The target is a Fido domain-containing protein from Corynebacterium, possibly a single domain of it: MNHYCLPPEEVIELNRQLIANDFNVLDRGKLEGALAAPIQTFGRQYLISSVFGRTAELLMMLINAHAFSDGNKRTAWVCAVTYLNLEGFDLVEIDAEVVADFVEDVALDLHDRDSIAVWFADHLA

The starting binder is a nanobody: QVQLVESGGALVQPGGSLRLSCAASGFTVRDNVMRWYRQAPGKEREWVAGMAARSPRTSYEDSVKGRFTISRDDARNTVYLQMNSLKPEDTAVYYCNVLKVSSYWGQGTQVTVSS

Co-folded model of the target and the binder:
């Protein structure tokens, strides 16, 4: 029974590896909430039925959770891609500057869940 | 085949107004985050404004808030930047931008604000 898109302990270690600064988890509750929300179910079915929708929710919630002292956007991106890969989908190679700008657009609230889901679907290998 | 064509740049006096247009082809403007950038001589290109995909939500760089308005016309597949209360520091080439696999830019349109 998986309660999380990814195990929180693995996400914490991922963040530790991504940053050069002092590592700190500022809000474990928000981290766990962000990892649980996309895969919530009702009647044994996901509330968010699309894998791209669940991936989008994961990305948005991790960016907005501010669970770490540093590297929140990079961690959120890697987590979203990892979840999508585990669900059987790979992205095409995307220029690093495009990835950074896309994640910033999400942080600026210029994407909603549906538009992020479409973005992931448009970038499949 | 993605193309962006900016127009509407001109010489205006301080306090004046301009409306820039970005005609897009090869993709649907409504389905994408559309952005305006500007580049003054000798400076890095800087973000000015963005318009959300599939919603009226917008975001602006602090120095243009209240003076500039981004909008889009879905039927014409065109994005606009209404620029009011123009200042000499707004002098730049203005570009519109969309992200696909790569970042796509138009050729730019020159805005000059000078007495």
């Amino acid at each position: 029974m998986n309660h999380y898109c990814l195990p929180p302990e693995e996400v914490i270690e991922l963040n530790r590896q991504l940053i050069a600064n002092d590592f700190n988890v500022l809000d474990r509750g928000k981290l766990e909430g962000a990892l649980a929300a996309p895969i919530q179910t009702f009647g044994r079915q996901y509330l968010i039925s699309s894998v791209f929708g669940r991936t989008a929710e994961l990305l948005m919630m991790l960016i907005n959770a501010h669970a770490f002292s540093d590297g929140n956007k990079r961690t959120a991106w890697v987590c979203a891609v990892t979840y999508l890969n585990l669900e059987g989908f790979d992205l095409v190679e995307i220029d690093a500057e495009v990835v950074a700008d896309f994640v910033e657009d999400v942080a600026l609230d210029l994407h909603d869940r549906d538009s992020i889901a479409v973005w992931f679907a448009d970038h499949l290998a | 085949q993605v193309q962006l064509v900016e127009s509407g740049g001109a010489l205006v006096q301080p306090g004046g107004s301009l409306r820039l247009s970005c005609a897009a082809s090869g993709f649907t403007v409504r389905d994408n985050v559309m952005r305006w950038y500007r580049q003054a001589p000798g400076k890095e290109r800087e973000w000015v404004a963005g318009m959300a995909a599939r919603s009226p939500r917008t975001s602006y760089e602090d120095s243009v808030k209240g003076r500039f308005t981004i909008s889009r016309d879905d039927a014409r597949n065109t994005v606009y930047l209404q620029m009011n209360s123009l200042k000499p520091e707004d002098t730049a080439v203005y570009y519109c931008n969309v992200l696909k696999v790569s970042s796509y830019w138009g050729q730019g349109t020159q805005v000059t604000v000078s007495s």

The site mixes acidic and hydrophobic side chains. Numbering runs sequentially along each chain, not by an antibody scheme. In CDR1, Val33 rests against target Leu110 and His111, while Arg35 forms salt bridges with target Asp101 and Asp105. Framework Trp47 covers target Leu108. From CDR2, Ala52 and Ser59 meet target Leu110, and Arg57 meets target Asp109. Leu99 of CDR3 lies against target Val98, Asp101 and Phe102. All structures and binding changes here are computed predictions, not measurements.

The first round pairs R57K with L99N and is predicted to strengthen binding greatly. Lys57 adds a salt bridge to target Asp109, where arginine only packed. Asn99 gives up target Phe102 but stays against Val98 and hydrogen-bonds to Asp101, plausibly because an amide suits a carboxylate neighbour better than leucine does. Binder Val101 and Ser102 also gain hydrogen bonds to target Asp95. Neither swap can be credited alone, and both enter the incumbent, the best design so far.

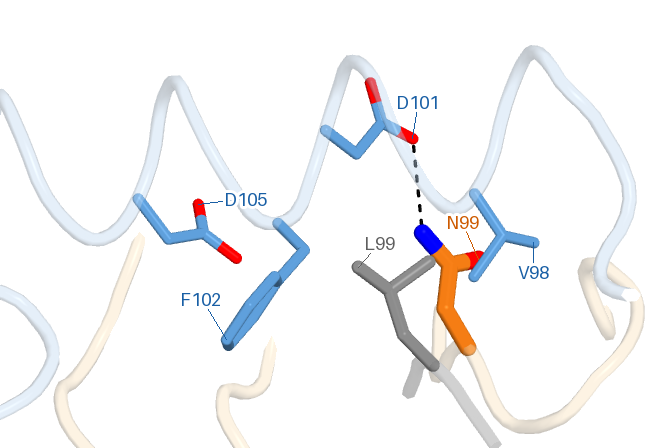
L99N is shown with the old side chain gray, the new one orange, and target Val98, Asp101, Phe102 and Asp105 blue. These views use one predicted model apiece and draw its polar contacts as dashes; the discussion ignores those that don't recur across predictions.

A52W with A53V, in CDR2, is predicted to weaken binding sharply. In the incumbent, Ala52 nestles against target Leu110 and Ala53 pairs with its backbone. The variant cannot be placed reliably; the added bulk may not fit so close an approach.

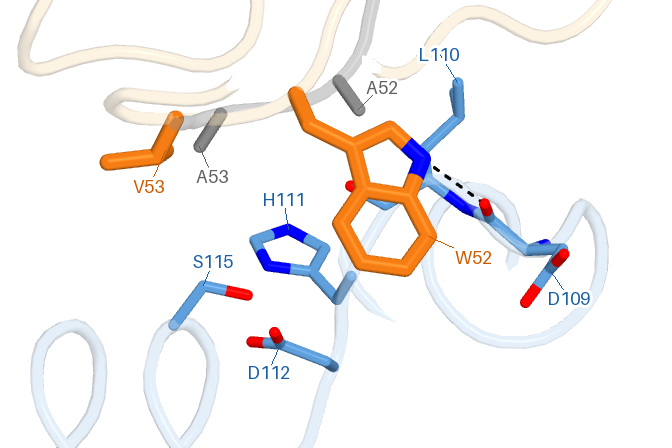
A52W and A53V appear with target Leu110, His111 and Ser115.

K100R, in CDR3, is predicted to weaken binding greatly. Lys100 is linked to target His123 by a backbone hydrogen bond, and with arginine no dependable complex emerges. The charge is conserved, and the contacts do not explain the loss.

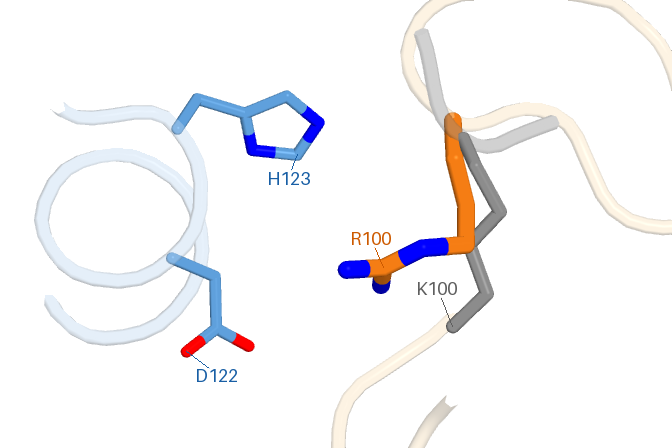
K100R is shown beside target Asp122 and His123.

A52P on its own is predicted to weaken binding substantially. Proline still meets target Leu110, but binder Val33 loses the contact it has acquired with target Asp105, and Lys100 loses its bond to target His123. The rigid ring may alter how the whole nanobody sits.

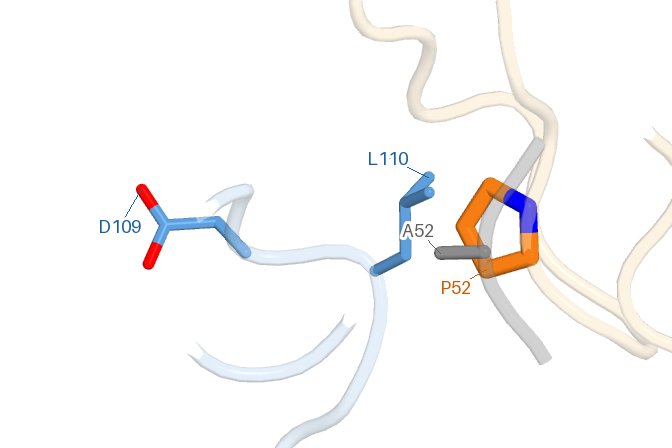
A52P appears beside target Asp109 and Leu110.

Combining V33S and N99F is predicted to weaken binding severely. The swaps shrink the valine lying against target Asp105, Leu110 and His111 and remove the amide bonded to target Asp101. Either could matter, and the new arrangement is too uncertain to interpret.

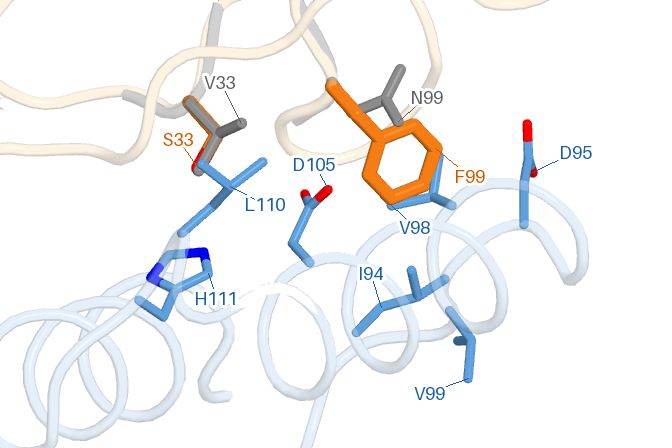
N99F and V33S are laid onto the earlier design's pose, near target Val98, Asp105, Leu110 and His111.

The CDR3 pair S102G and S103T is predicted to weaken binding. The serines hydrogen-bond to target Asp95 and Glu97 respectively, whereas their replacements only graze that surface. Glycine has no hydroxyl to offer, and threonine's branch may orient its own poorly.

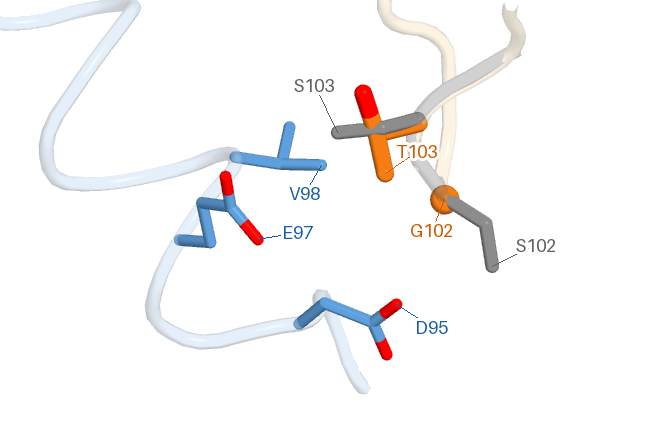
S102G and S103T are drawn with target Asp95, Glu97 and Val98.

V33E together with R54L is predicted to weaken binding greatly, leaving no trustworthy docking. Binder Arg54 has no stable partner to lose, while Glu33 would bring negative charge toward target Asp105. Repulsion is plausible, especially as both swaps make the binder less positive against an acidic site.

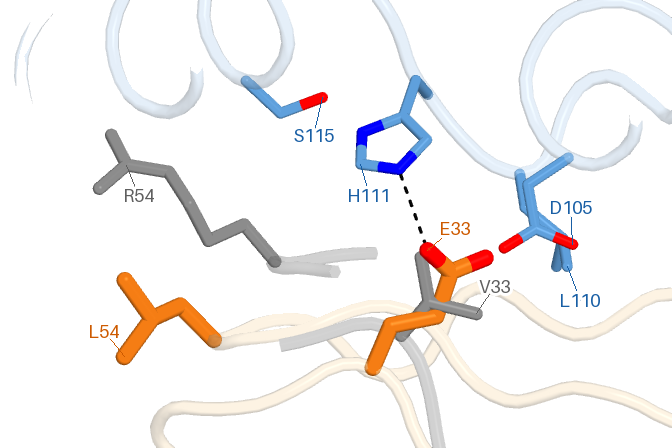
V33E and R54L are shown with target Asp105, Leu110, His111 and Ser115.

A53Q plus S59D is predicted to weaken binding sharply. Both original residues engage target Leu110, Ala53 through its backbone and Ser59 by packing. The variant has no reliable placement, though an aspartate near that leucine and its acidic neighbours seems a poor match.

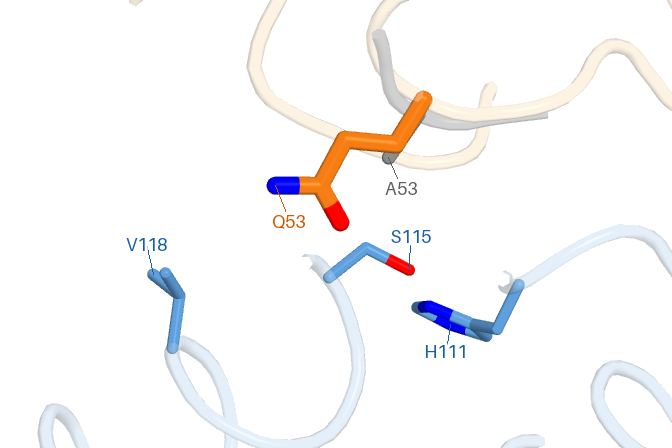
A53Q appears with target His111, Ser115 and Val118.

A52P returns alongside S59F, and the pair is predicted to weaken binding greatly. Small residues against target Leu110 give way to rings, and the binding geometry becomes uncertain. Since the proline is already costly alone, this says little about phenylalanine.

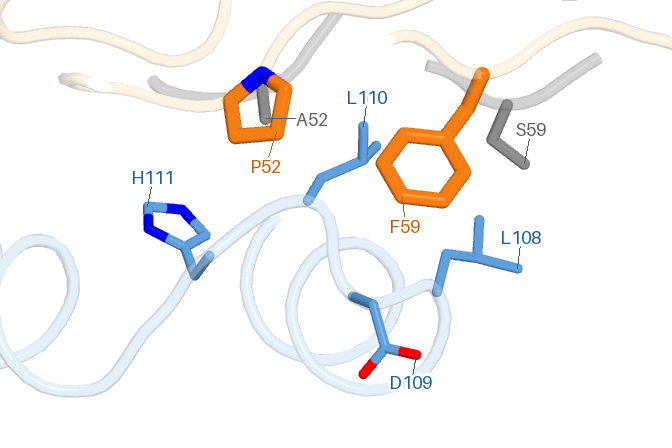
S59F and A52P are drawn beside target Leu108 through His111.

V101N, in CDR3, is predicted to weaken binding. The main-chain bond to target Asp95 survives, but neighbouring Lys100 loses its link to target His123. Valine's branched side chain may help hold this stretch extended.

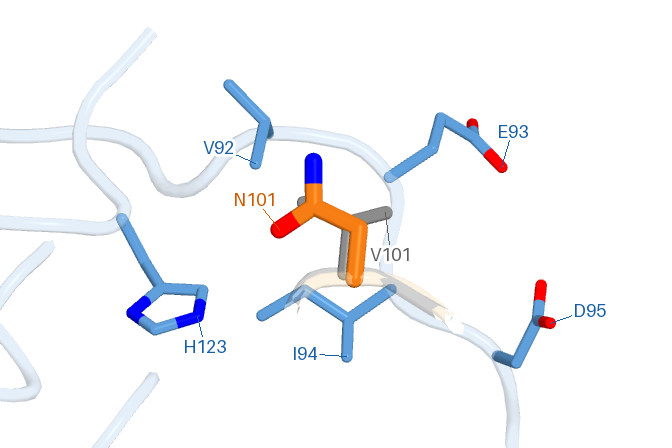
V101N is shown with target Val92 through Asp95 and His123.

A round with V33I and G50K is predicted to weaken binding substantially. Ile33 keeps valine's partners, and Lys50 in CDR2 packs against target Leu110, which glycine only brushed, while forming a salt bridge with Asp105. However, binder Trp47 leaves target Leu108, suggesting that the new bulk displaces more useful packing.

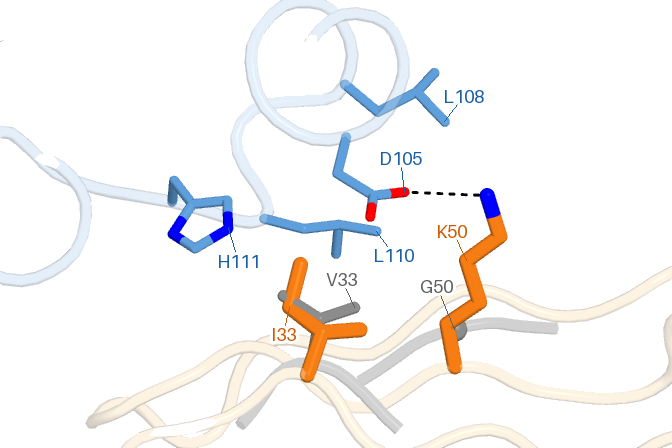
V33I and G50K appear with target Asp105, Leu108, Leu110 and His111.

N99S with S102R is predicted to weaken binding. Ser99 preserves asparagine's contacts with target Val98 and Asp101, but Arg102 loses serine's hydrogen bond to target Asp95 and merely skims it. A positive charge may be no substitute for a short, well-placed donor, although the swaps are not separated.

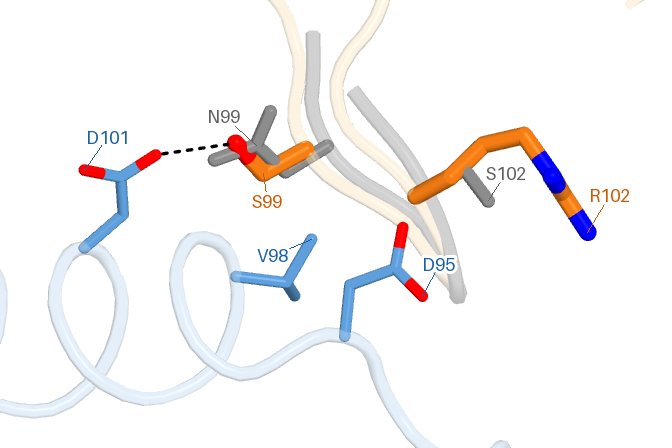
N99S and S102R are shown with target Asp95, Val98 and Asp101.

T58S with V101T is predicted to strengthen binding. Position 58 in CDR2 remains at the fringe of target Leu110, Thr101 keeps the main-chain bond to target Asp95, and binder Arg54 now reaches target Val118. Threonine retains valine's branching while adding polarity, which may suit this spot, but the local contacts do not settle the cause. Both swaps join the incumbent.

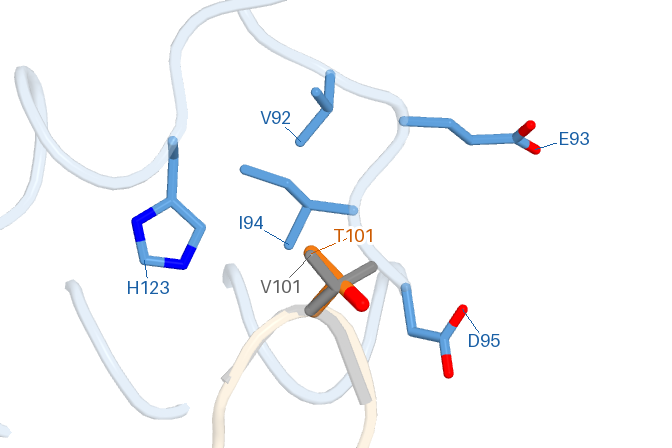
V101T is drawn with target Val92 through Asp95 and His123.

On that background, V33S and R54M are predicted to weaken binding greatly. Ser33 loses target Leu110 and scarcely reaches Asp105 and His111, while Met54 lets go of target Val118. The backbone bonds at binder Ala53 and Lys100 also disappear. Binder Tyr37 gains a hydrogen bond to target Asp101, and Lys57 regains a lapsed salt bridge to target Asp109, apparently without compensating.

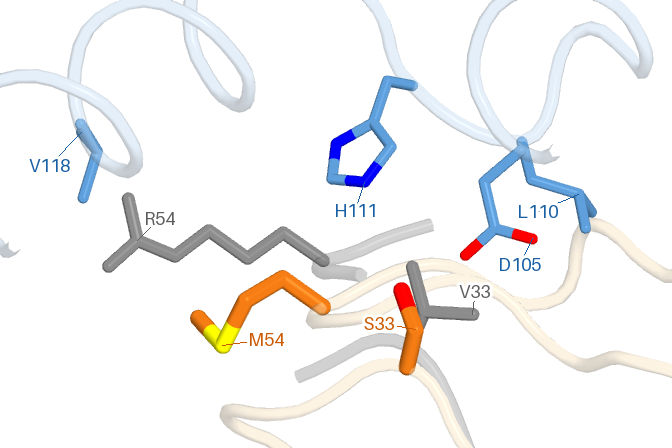
V33S and R54M appear with target Asp105, Leu110, His111 and Val118.

S58F and S59R together are predicted to weaken binding sharply. Phe58 finds no lasting partner, while Arg59 keeps target Leu110 and adds a salt bridge to Asp105. Meanwhile binder Arg35, Trp47 and Arg54 lose their packing against target Asp101, Leu108 and Val118 respectively. As in the Lys50 variant, a new charge pair seems to come at the expense of existing fit.

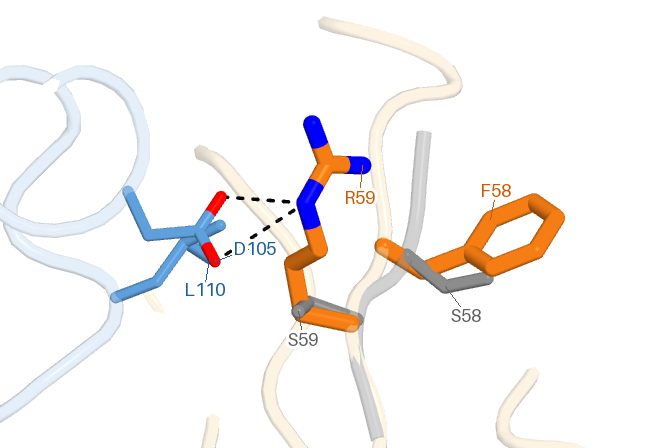
S59R and S58F are shown near target Asp105 and Leu110, with the old binder laid onto the new pose.

T101L is predicted to weaken binding severely. Leucine holds the main-chain bond to target Asp95 and adds contact with Val92, yet binder Arg35 and Arg54 lose packing and Ala53 loses its bond to target Leu110. Like asparagine, leucine lacks a branch at the beta carbon, so shape may matter more here than hydrophobicity.

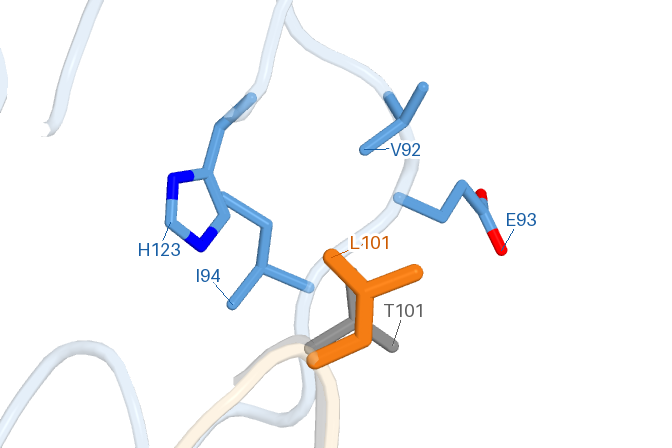
T101L appears with target Val92, Glu93, Ile94 and His123.

A53S with N99K is predicted to weaken binding greatly. The incumbent bonds to target Leu110 and Asp101 from these positions, while the variant yields no convincing complex. Lysine could complement the aspartate but may be too long, and the serine's share is unknown.

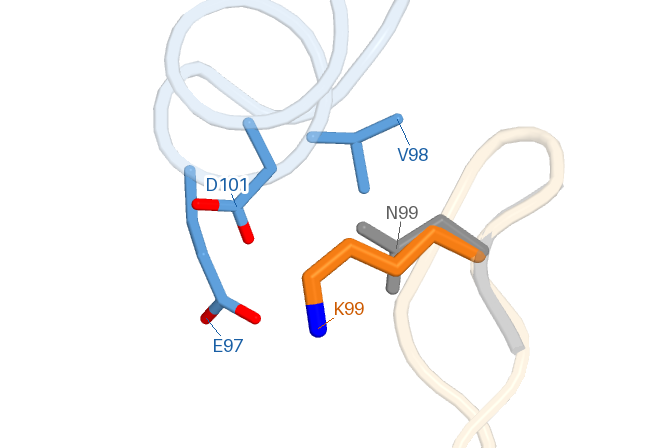
N99K is drawn beside target Glu97, Val98 and Asp101.

A53P is predicted to strengthen binding and is kept. Proline, which has no backbone NH, gives up alanine's bond to target Leu110 and only brushes Leu110 and Ser115. Binder Val33, Arg35 and Arg54 also lose packing against target Leu110, Asp101 and Val118 respectively. The contacts do not explain the gain; a usefully stiffened CDR2 is one possibility.

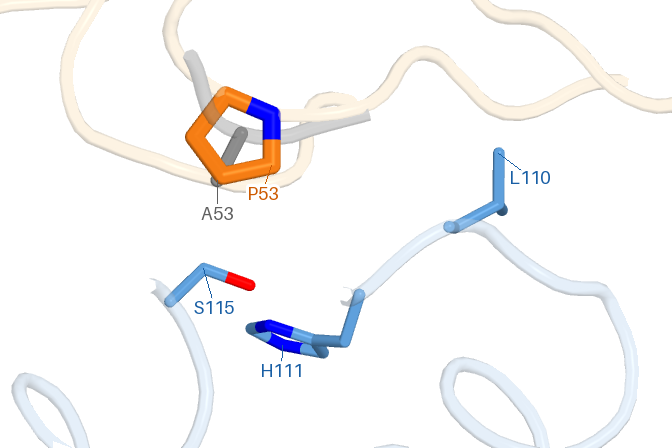
A53P is shown with target Leu110, His111 and Ser115.

The best design carries A53P, R57K, T58S, L99N and V101T, and is predicted to bind far more strongly than the start, with a confidently modelled interface: QVQLVESGGALVQPGGSLRLSCAASGFTVRDNVMRWYRQAPGKEREWVAGMAPRSPKSSYEDSVKGRFTISRDDARNTVYLQMNSLKPEDTAVYYCNVNKTSSYWGQGTQVTVSS

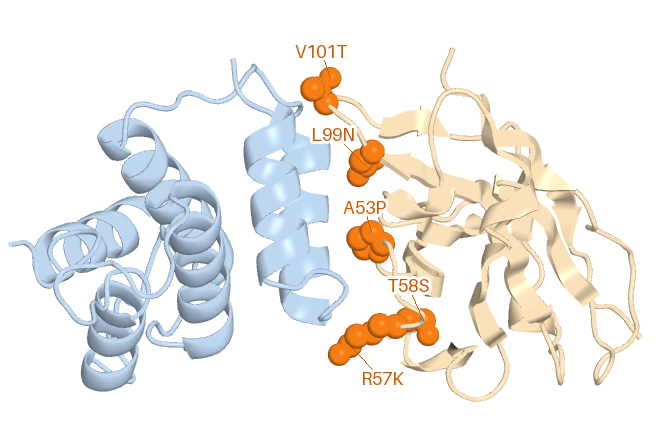
The final complex shows the target in pale blue and the binder in pale orange, with side chains changed from the start as orange spheres.

Against this target, the predictions favor a CDR3 that meets the acidic surface with short polar side chains: Asn99 for target Asp101, Ser102 for Asp95 and Ser103 for Glu97. They prefer lysine to arginine at binder position 100, and a compact beta-branched residue at 101, where the main chain pairs with target Asp95.

Elsewhere they favor keeping Val33 against target Asp105 and His111, Arg35 paired with target Asp105, Trp47 on target Leu108 and Lys57 beside target Asp109. Target Leu110 seems best met by small residues such as the binder's Ala52 and Ser59, and proline is favored at 53 but disfavored at 52. The changes to avoid, though mostly seen in paired swaps, are shrinking or charging binder position 33, crowding target Leu110, and adding long cationic side chains that gain a salt bridge while established packing is lost.